# Side-chain replacements in a minibinder against a phosphohistidine phosphatase

A pocket lined with arginine, lysine and histidine poses a problem of balance: a binder must compensate the polar groups it removes from water while also covering the aromatic and acidic surface around them. The phosphohistidine phosphatase of Arcobacter sp. presents such a site to an 88-residue minibinder. All structures and effects on binding described here are computed, not measured.

Target sequence: MKKLYLLRHAKSSWEDSSLKDIDRPLNNRGKNQVKYMKEFVLKNNIKPDLILCSTSNRTKLTVNGIFDKKNCVFIDSLYHASSTEIMGIIKKVEKQIDSLMIIGHNPGLNEFAYGLINFENNIQTASLIEIDILIDDWKDFHKNDSKFVSYTNPPKKK

Starting binder sequence: QDAAAFELSDEQRAALRRLLIERLKEYAKKYGLEEIPAEVLESFFQRHGAAVYIWFRALLENSDDDGDDDEDDFAEFINYAAKQLRRQ

The predicted pose of the binder on its target:
């Protein structure tokens, strides 16, 4: 039995038009979403064995704000990754990893969730999907082995 | 054969595609993002499966919200599409 978490980065700031997309930071709403999700993961004892995170500033700020202690690897190909790219990355994860978190971007993250668990809603910023995977090794990862557990969305207003 | 074909006719898919292209142009202009020609986006949507249409329908159904993720949703789609098109 494996556990997969999908997390979309927190809300970006659009105030500085001179920034490249990869460099865009979080706005105040995004910072508050991170605070909420930090408390949520602590309360629910969510401690992924491995986190694979996009190299964008907004995903780095999201993961570093939510998790104080973590085994996190930043992966360039997760930056605006498609469902196929996400699948390929997951299948390379070592067998001893029991819980895996992917931190990325829409629409690829939504595309992946739809294919895996028929998730038909927009994954909002800083929102977490928890999935149970009935496999022993990530190389055997397959959509028919996946069960939706929960979707957690931070409050919209602050 | 995608599961979304059950829910959407060819005409409905074409209408969603046109609307998505219009919204992507609007956000590209508003935030100075890379504009992708409509013909290129049309070819991109024809190659992608139902997941993109399901996602976009879900996004449109939330269009009456305030202070939400619109910039991140549409700008991320533009960058996603640009990345996938450069790999062709």
């Amino acid at each position: 039995m494996k556990k997969l978490y999908l997390l979309r980065h927190a809300k970006s700031s659009w105030e500085d038009s001179s920034l490249k997309d990869i460099d865009r930071p979080l706005n105040n709403r995004g910072k508050n979403q991170v605070k909420y999700m930090k408390e949520f993961v602590l309360k629910n004892n969510i401690k992924p064995d491995l986190i694979l995170c996009s190299t964008s500033n907004r995903t780095k700020l999201t993961v570093n704000g939510i998790f104080d202690k973590k085994n996190c690897v930043f992966i360039d190909s997760l930056y605006h990754a498609s469902s196929t790219e996400i699948m390929g990355i997951i299948k390379k994860v070592e067998k001893q990893i029991d819980s895996l978190m992917i931190i990325g971007h829409n629409p690829g993250l939504n595309e992946f969730a739809y294919g895996l668990i028929n998730f038909e809603n927009n994954i909002q910023t800083a929102s977490l999907i928890e999935i149970d995977i009935l496999i022993d090794d990530w190389k055997d990862f397959h959509k028919n082995d996946s069960k939706f557990v929960s979707y957690t969305n931070p409050p919209k207003k602050k | 054969q995608d599961a979304a074909a059950f829910e959407l006719s060819d005409e409905q898919r074409a209408a969603l595609r046109r609307l998505l292209i219009e919204r992507l142009k609007e956000y590209a202009k508003k935030y100075g993002l890379e504009e992708i020609p409509a013909e290129v986006l049309e070819s991109f949507f024809q190659r992608h499966g139902a997941a993109v249409y399901i996602w976009f329908r879900a996004l449109l159904e939330n269009s009456d919200d305030d202070g939400d993720d619109d910039e991140d949703d549409f700008a991320e789609f533009i960058n996603y599409a640009a990345k996938q098109l450069r790999r062709q």

Initially, binder helix 5 runs from target Lys11 and Trp14, past the pocket formed by Arg8, His9, Arg58 and His105, to target Glu85. Binder helix 4 covers a neighbouring patch around target Tyr114 and Asn122. Each variant is made from the baseline, the best design so far, and compared with it.

## A51M and D69E

Our calculations indicate that A51M with D69E is roughly neutral toward complex formation. In helix 4, Met51 lies against target Glu111 and Tyr114, as alanine does. In the following loop, Glu69 keeps the salt bridge to target Arg29 and one hydrogen bond to Thr125, but loses the bond to that residue's backbone. Neither longer side chain finds a new partner, and the starting design remains the baseline.

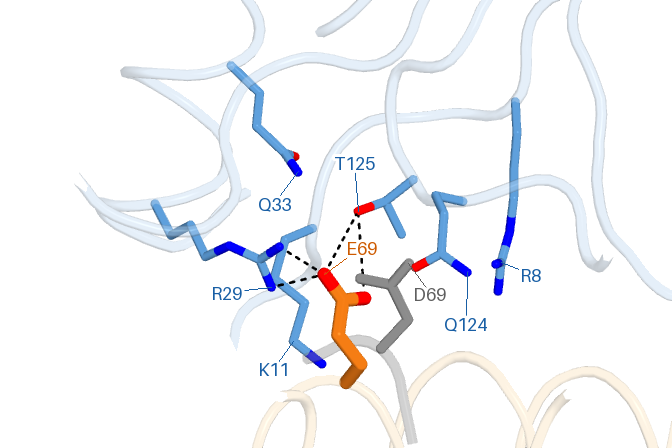
D69E, with the old side chain in gray, the new one in orange, and target residues including Arg29 and Thr125 in blue. Here and below, any dashes link polar atoms that lie close in one sampled model; the text goes by what most predictions agree on, which may be fewer bonds.

## D73E and E76D

Adding D73E and E76D to the binder should make binding little different. Glu73 retains the salt bridge to target Arg8 and adds a hydrogen bond to Asn122. The shorter Asp76 no longer reaches target His105 or Asn106 but still pairs with Arg8 and Arg58. The pocket appears to tolerate this exchange of lengths in helix 5, which is not carried forward.

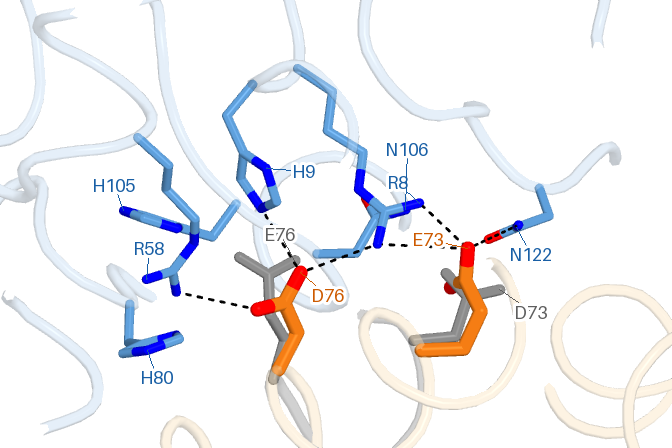
E76D and D73E among target Arg8, His9, Arg58, His105 and Asn122.

## E71R and R87E

Under E71R and R87E, predicted binding is worse. These replacements reverse charges at opposite ends of helix 5. Arg71 still rests on target Trp14 but forfeits the salt bridge to Lys11, while Glu87 puts a like charge beside target Glu85, the former partner of the arginine. Either reversal could account for the decline, and neither is kept.

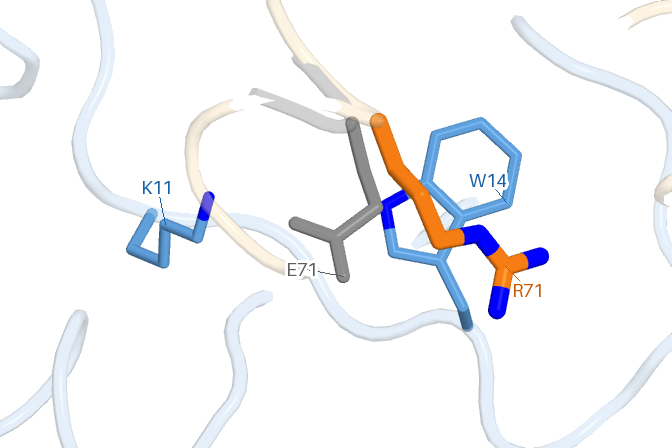
E71R beside target Lys11 and Trp14.

## D72K

Our calculations indicate that D72K strongly disfavors complex formation. In the baseline, Asp72 of helix 5 forms a salt bridge with target Lys11 and hydrogen bonds with the side chain and backbone of target Ser12. With lysine here, the binder cannot be placed reliably. A long cation probably conflicts with a site suited to a compact anion, so Asp72 stays.

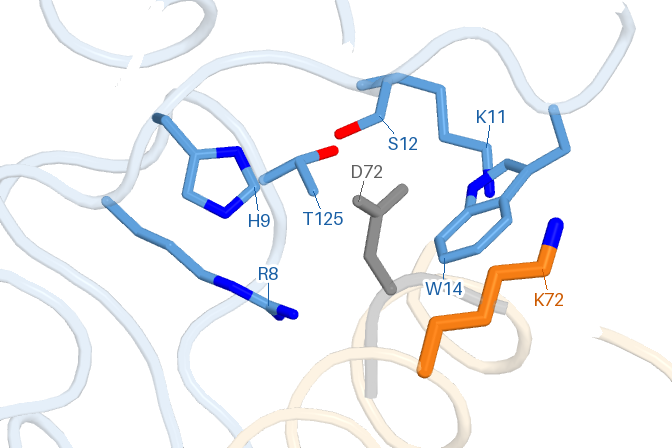
D72K laid onto the earlier design's pose, near target His9, Lys11 and Ser12.

## I54Y and E76Y

Adding I54Y and E76Y should make binding much weaker. Baseline Ile54, in helix 4, contacts target Tyr114 and Glu120, while Glu76 bridges target Arg8 and Arg58. The variant has no dependable bound arrangement and is dropped. A bulky neutral ring between the two arginines is a plausible cause, although the effect of Tyr54 cannot be separated from it.

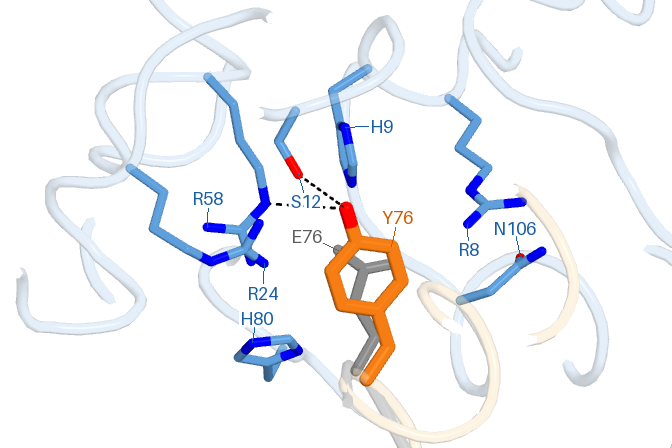
E76Y with target Arg8, His9, Arg58 and His80.

## E71A and F77Y

Under E71A and F77Y, modelled binding is far worse. Alanine removes the carboxylate that pairs with target Lys11, along with most of the side chain that covers target Trp14. Tyrosine adds a hydroxyl to the ring resting on target Pro107, where it may lack a partner. The complex is too uncertain to check either explanation, and the baseline stands.

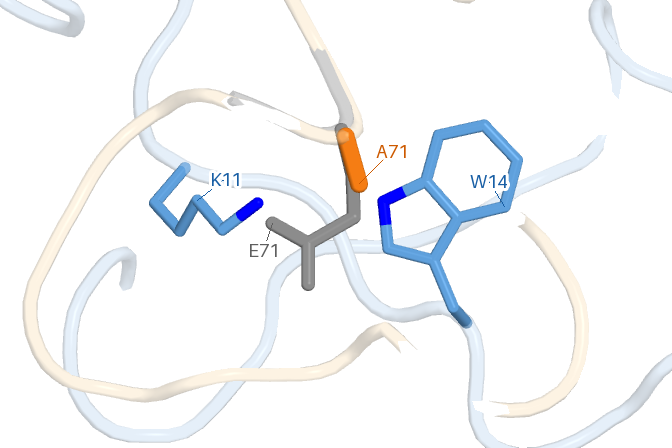
E71A next to target Lys11 and Trp14.

## E76P and K83A

Our calculations indicate that E76P with K83A greatly disfavors complex formation. Proline removes the acid that engages target Arg8 and Arg58, and it may also distort helix 5. Alanine cannot reproduce the bonds from binder Lys83 to target Glu85 and the backbone of Ser77 and Tyr79. No trustworthy complex emerges to help divide the cost, and both replacements are discarded.

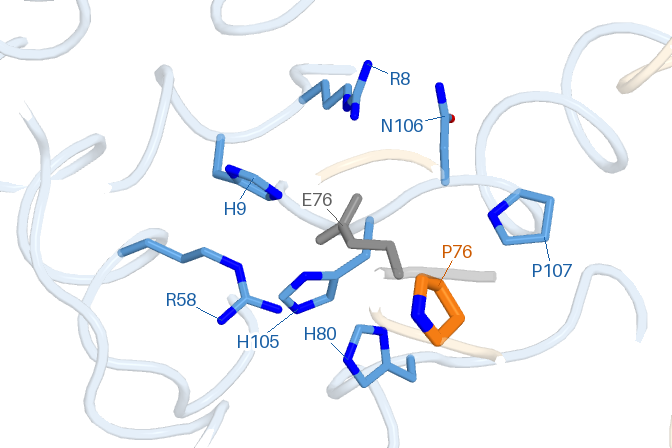
E76P facing target Arg8, Arg58, His80 and His105.

## N62M and F77H

Adding N62M and F77H should weaken binding substantially. Baseline Asn62, in helix 4, only grazes target Asn122, whereas Phe77 sits against target Pro107. A smaller, more polar imidazole may be a poor match for that proline ring. This reading is tentative because two residues change and the variant's position on the target is unresolved. Neither replacement is retained.

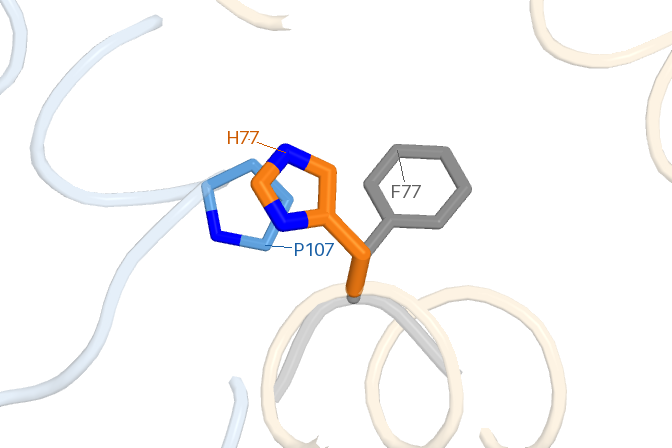
F77H beside target Pro107.

## R87K

Under R87K, predicted binding is essentially unaffected. Near the end of helix 5, lysine forms a salt bridge with target Glu85 just as arginine does. Either cation seems adequate here, and the baseline keeps Arg87.

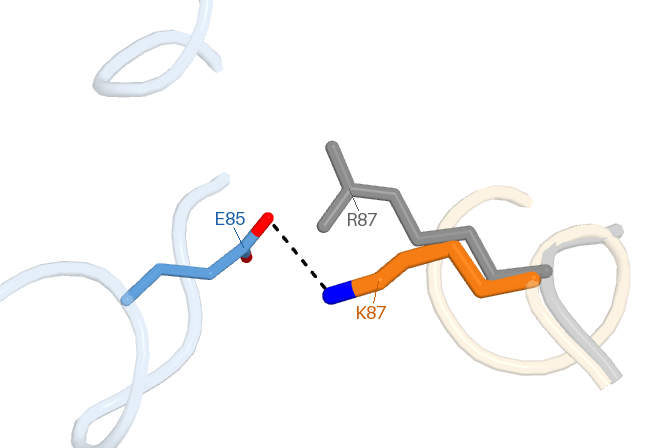
R87K opposite target Glu85.

## K83I

Our calculations indicate that K83I favors complex formation. The helix 5 lysine's salt bridge to target Glu85 and its hydrogen bonds to the target backbone disappear, and isoleucine instead lies against target Tyr79 and His80. Binder Arg87 picks up a hydrogen bond to the backbone of target Tyr79, although binder Glu76 loses some pocket contacts.

A branched hydrocarbon may suit these rings because it covers them without the cost of desolvating a charge. This variant becomes the baseline.

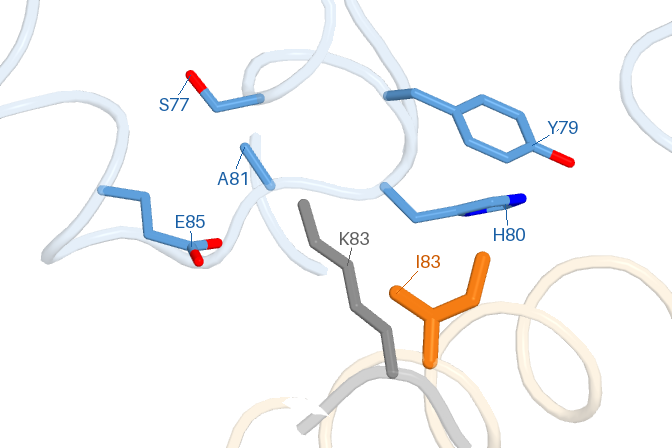
K83I with target Ser77, Tyr79, His80 and Glu85.

## Y31W

Adding Y31W should make binding weaker. Both the old and the new ring reach from helix 2 to target Trp14. Elsewhere, binder Trp55 loses its packing against target Asn122 and binder Asp72 its backbone hydrogen bond to target Arg8, while other contacts form. These mixed changes do not clearly explain the result. Tyr31 stays.

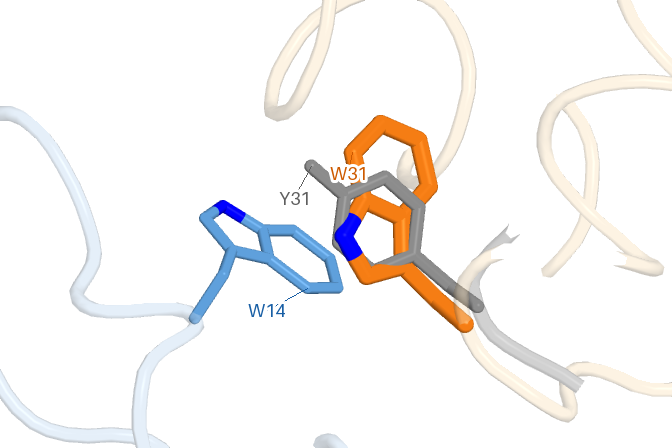
Y31W against target Trp14.

## D66Y and Y80S

Under D66Y and Y80S, binding is expected to be worse. Binder position 66 has no persistent target contact before or after. In helix 5, Tyr80 spans target His80, Ser82, Pro107 and Gly108. Serine gains a hydrogen bond to that histidine but no longer reaches Ser82 or Gly108. Reduced coverage is the likelier cause, though it is not isolated, and the pair is dropped.

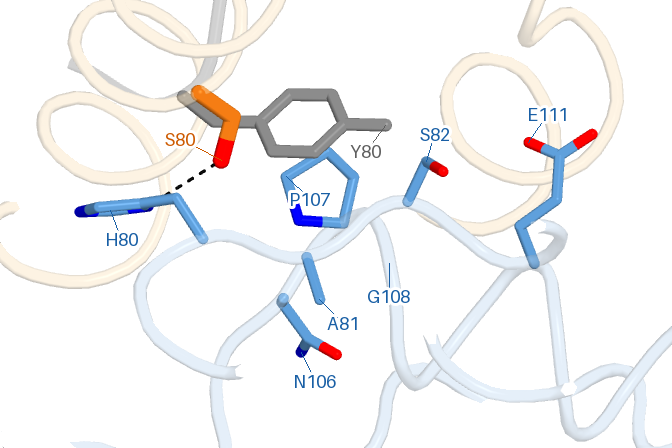
Y80S among target His80, Ser82, Pro107 and Gly108.

## D68E and R87K

Our calculations indicate that D68E with R87K is about neutral toward complex formation. In the loop, Glu68 reproduces the aspartate's salt bridge to target Arg29 and its backbone hydrogen bond to Lys11. Lys87 loses the bond to the backbone of target Tyr79 but still pairs with Glu85. Conserved charge pairing probably explains the tolerance, and the baseline is unchanged.

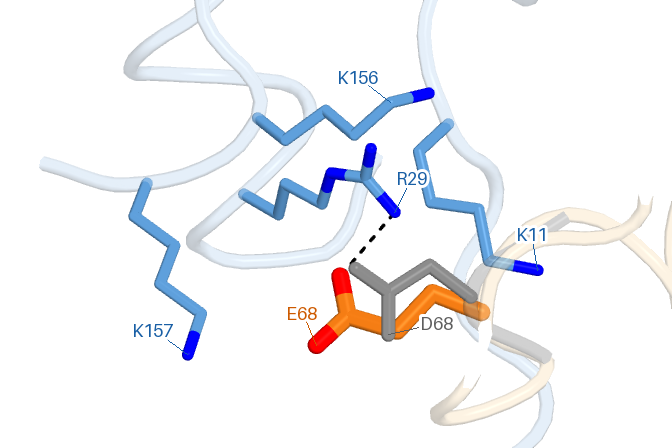
D68E near target Lys11, Arg29 and Lys156.

## A58I and E71Y

Adding A58I and E71Y should make binding far weaker. Ala58 of helix 4 fits against target Asn121, whereas the larger isoleucine only brushes Glu120 and Asn122. Tyr71 holds neither of the glutamate's partners, target Lys11 and Trp14, and binder Tyr31 also leaves that tryptophan. Two parts of the interface loosen together, so both replacements may contribute. Neither is kept.

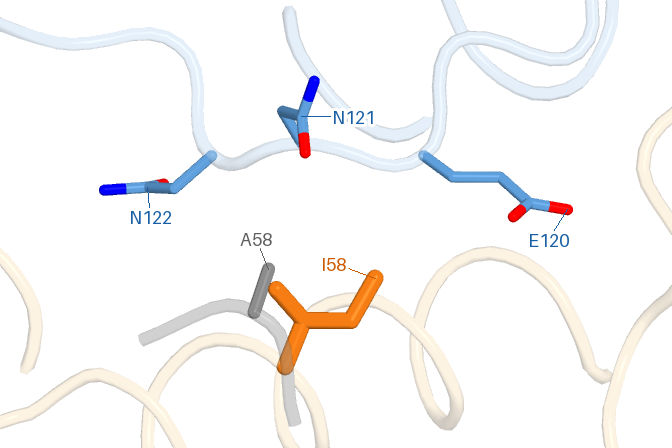
A58I beside target Glu120, Asn121 and Asn122.

## L33I and D73N

Under L33I and D73N, predicted binding is better. Loop residue Ile33 makes marginal contact with target Trp14, where leucine has no lasting partner. Asn73 exchanges the salt bridge to target Arg8 for a hydrogen bond. A neutral amide might ease repulsion among the neighbouring acids of helix 5 while still engaging the arginine, but the gain cannot be assigned to one replacement. Both enter the baseline.

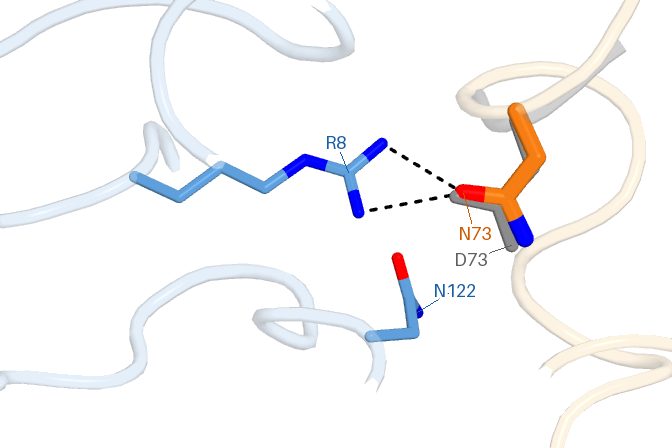
D73N with target Arg8 and Asn122.

## E71W

Our calculations indicate that E71W strongly disfavors complex formation. Tryptophan loses the salt bridge to target Lys11 and, despite its size, hardly meets target Trp14. This single replacement suggests that glutamate matters in its own right, pairing its charge with the lysine while its methylene groups cover the ring. The three earlier variants lacking Glu71 agree with that reading, and Glu71 stays.

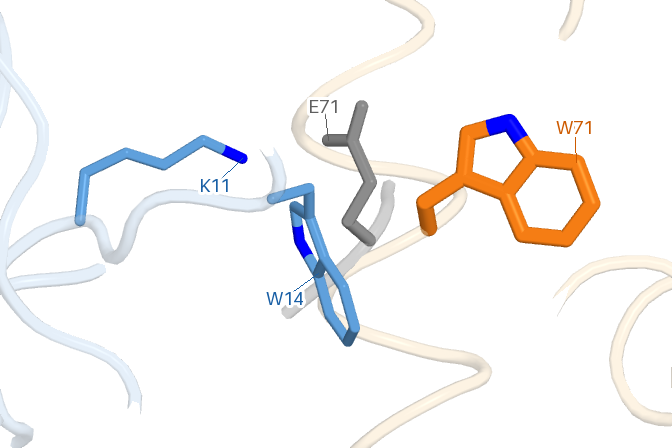
E71W near target Lys11 and Trp14.

## S63A and N79V

Adding S63A and N79V should make binding tighter. In helix 5, Val79 gives up the asparagine's hydrogen bond to target Asp21 but remains against Asp21 and His80. Binder position 63 stays free of regular target contact, yet nearby Asp64 and Asp66 gain hydrogen bonds to target Lys156 and Asn122, respectively. Valine may be easier to bury, or alanine may steady the end of helix 4. Both are carried forward, with their shares unknown.

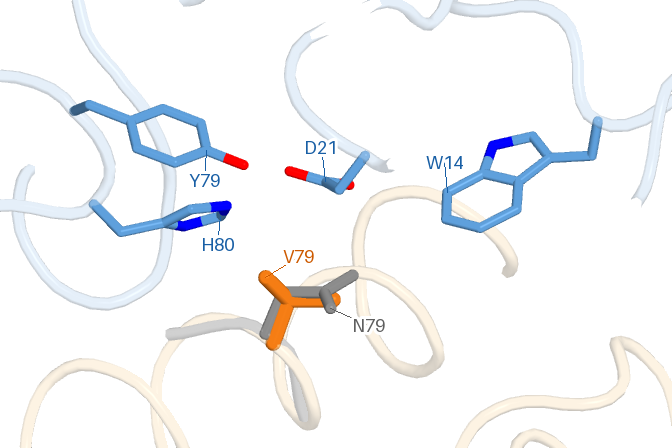
N79V among target Trp14, Asp21, Tyr79 and His80.

## A4L and D64W

Under A4L and D64W, computed binding is worse. Position 4, in helix 1, has no sustained target contact with either side chain. Trp64 loses the backbone hydrogen bond from Asp64 to target Lys156, and binder Asp65 and Asp66 lose bonds to target Gln124 and Asn122. The bulky ring may shift the end of helix 4, although an indirect effect of Leu4 is possible. The pair is not adopted.

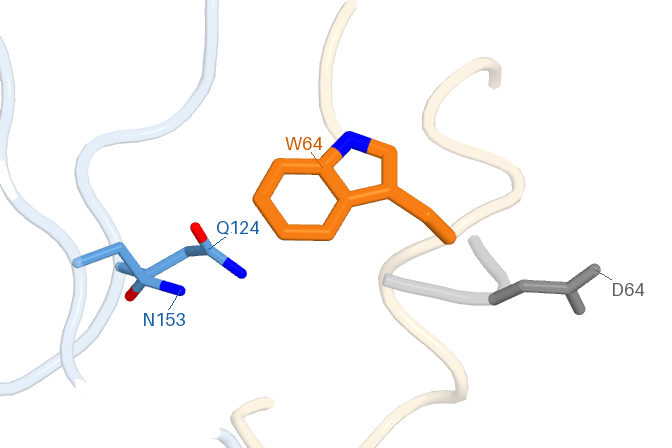
D64W with target Gln124 and Asn153.

## The resulting design

The best design carries L33I, S63A, D73N, N79V and K83I. It is predicted to bind far better than the starting design, with a confidently modelled interface.

Final binder sequence: QDAAAFELSDEQRAALRRLLIERLKEYAKKYGIEEIPAEVLESFFQRHGAAVYIWFRALLENADDDGDDDEDNFAEFIVYAAIQLRRQ

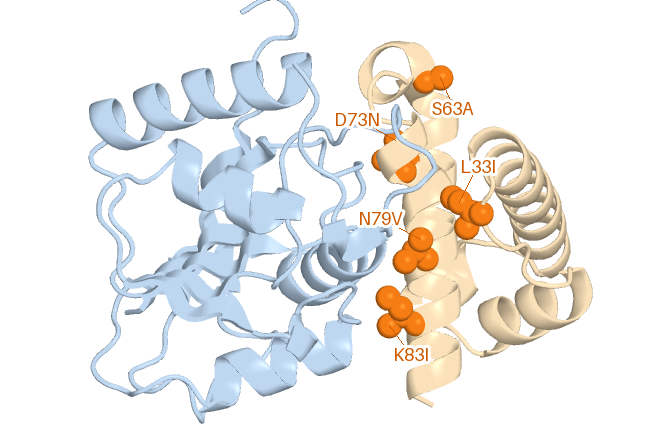
The whole final complex, with the target in pale blue, the binder in pale orange and the side chains that differ from the start as orange spheres.

## What the predictions favor at this site

The predictions favor acids at specific points on binder helix 5: Glu71 against target Lys11 and Trp14, Asp72 against target Lys11 and Ser12, and a carboxylate at 76 in the pocket by target His9 and Arg58. Single replacements support the first two, while the evidence at 76 comes from paired ones. Binder position 73 can be a neutral hydrogen-bonding amide, and loop positions 68 and 69 appear to accept either acid.

Farther along helix 5, the calculations prefer nonpolar coverage around target Tyr79, His80 and Pro107. Binder Ile83 is the clearest case, with Val79, Phe77 and Tyr80 supported only by paired replacements. Arginine or lysine at binder position 87 complements target Glu85. On the flanks, the favored design keeps Tyr31 on target Trp14, and Ile54, Trp55 and a small Ala58 on the patch around target Tyr114, Asn121 and Asn122.

The predictions argue against reversing paired charges, removing the acids at binder positions 71, 72 or 76, and placing proline within helix 5. Added bulk offers no general benefit, since every variant that introduces tyrosine or tryptophan is predicted to bind less well than its baseline.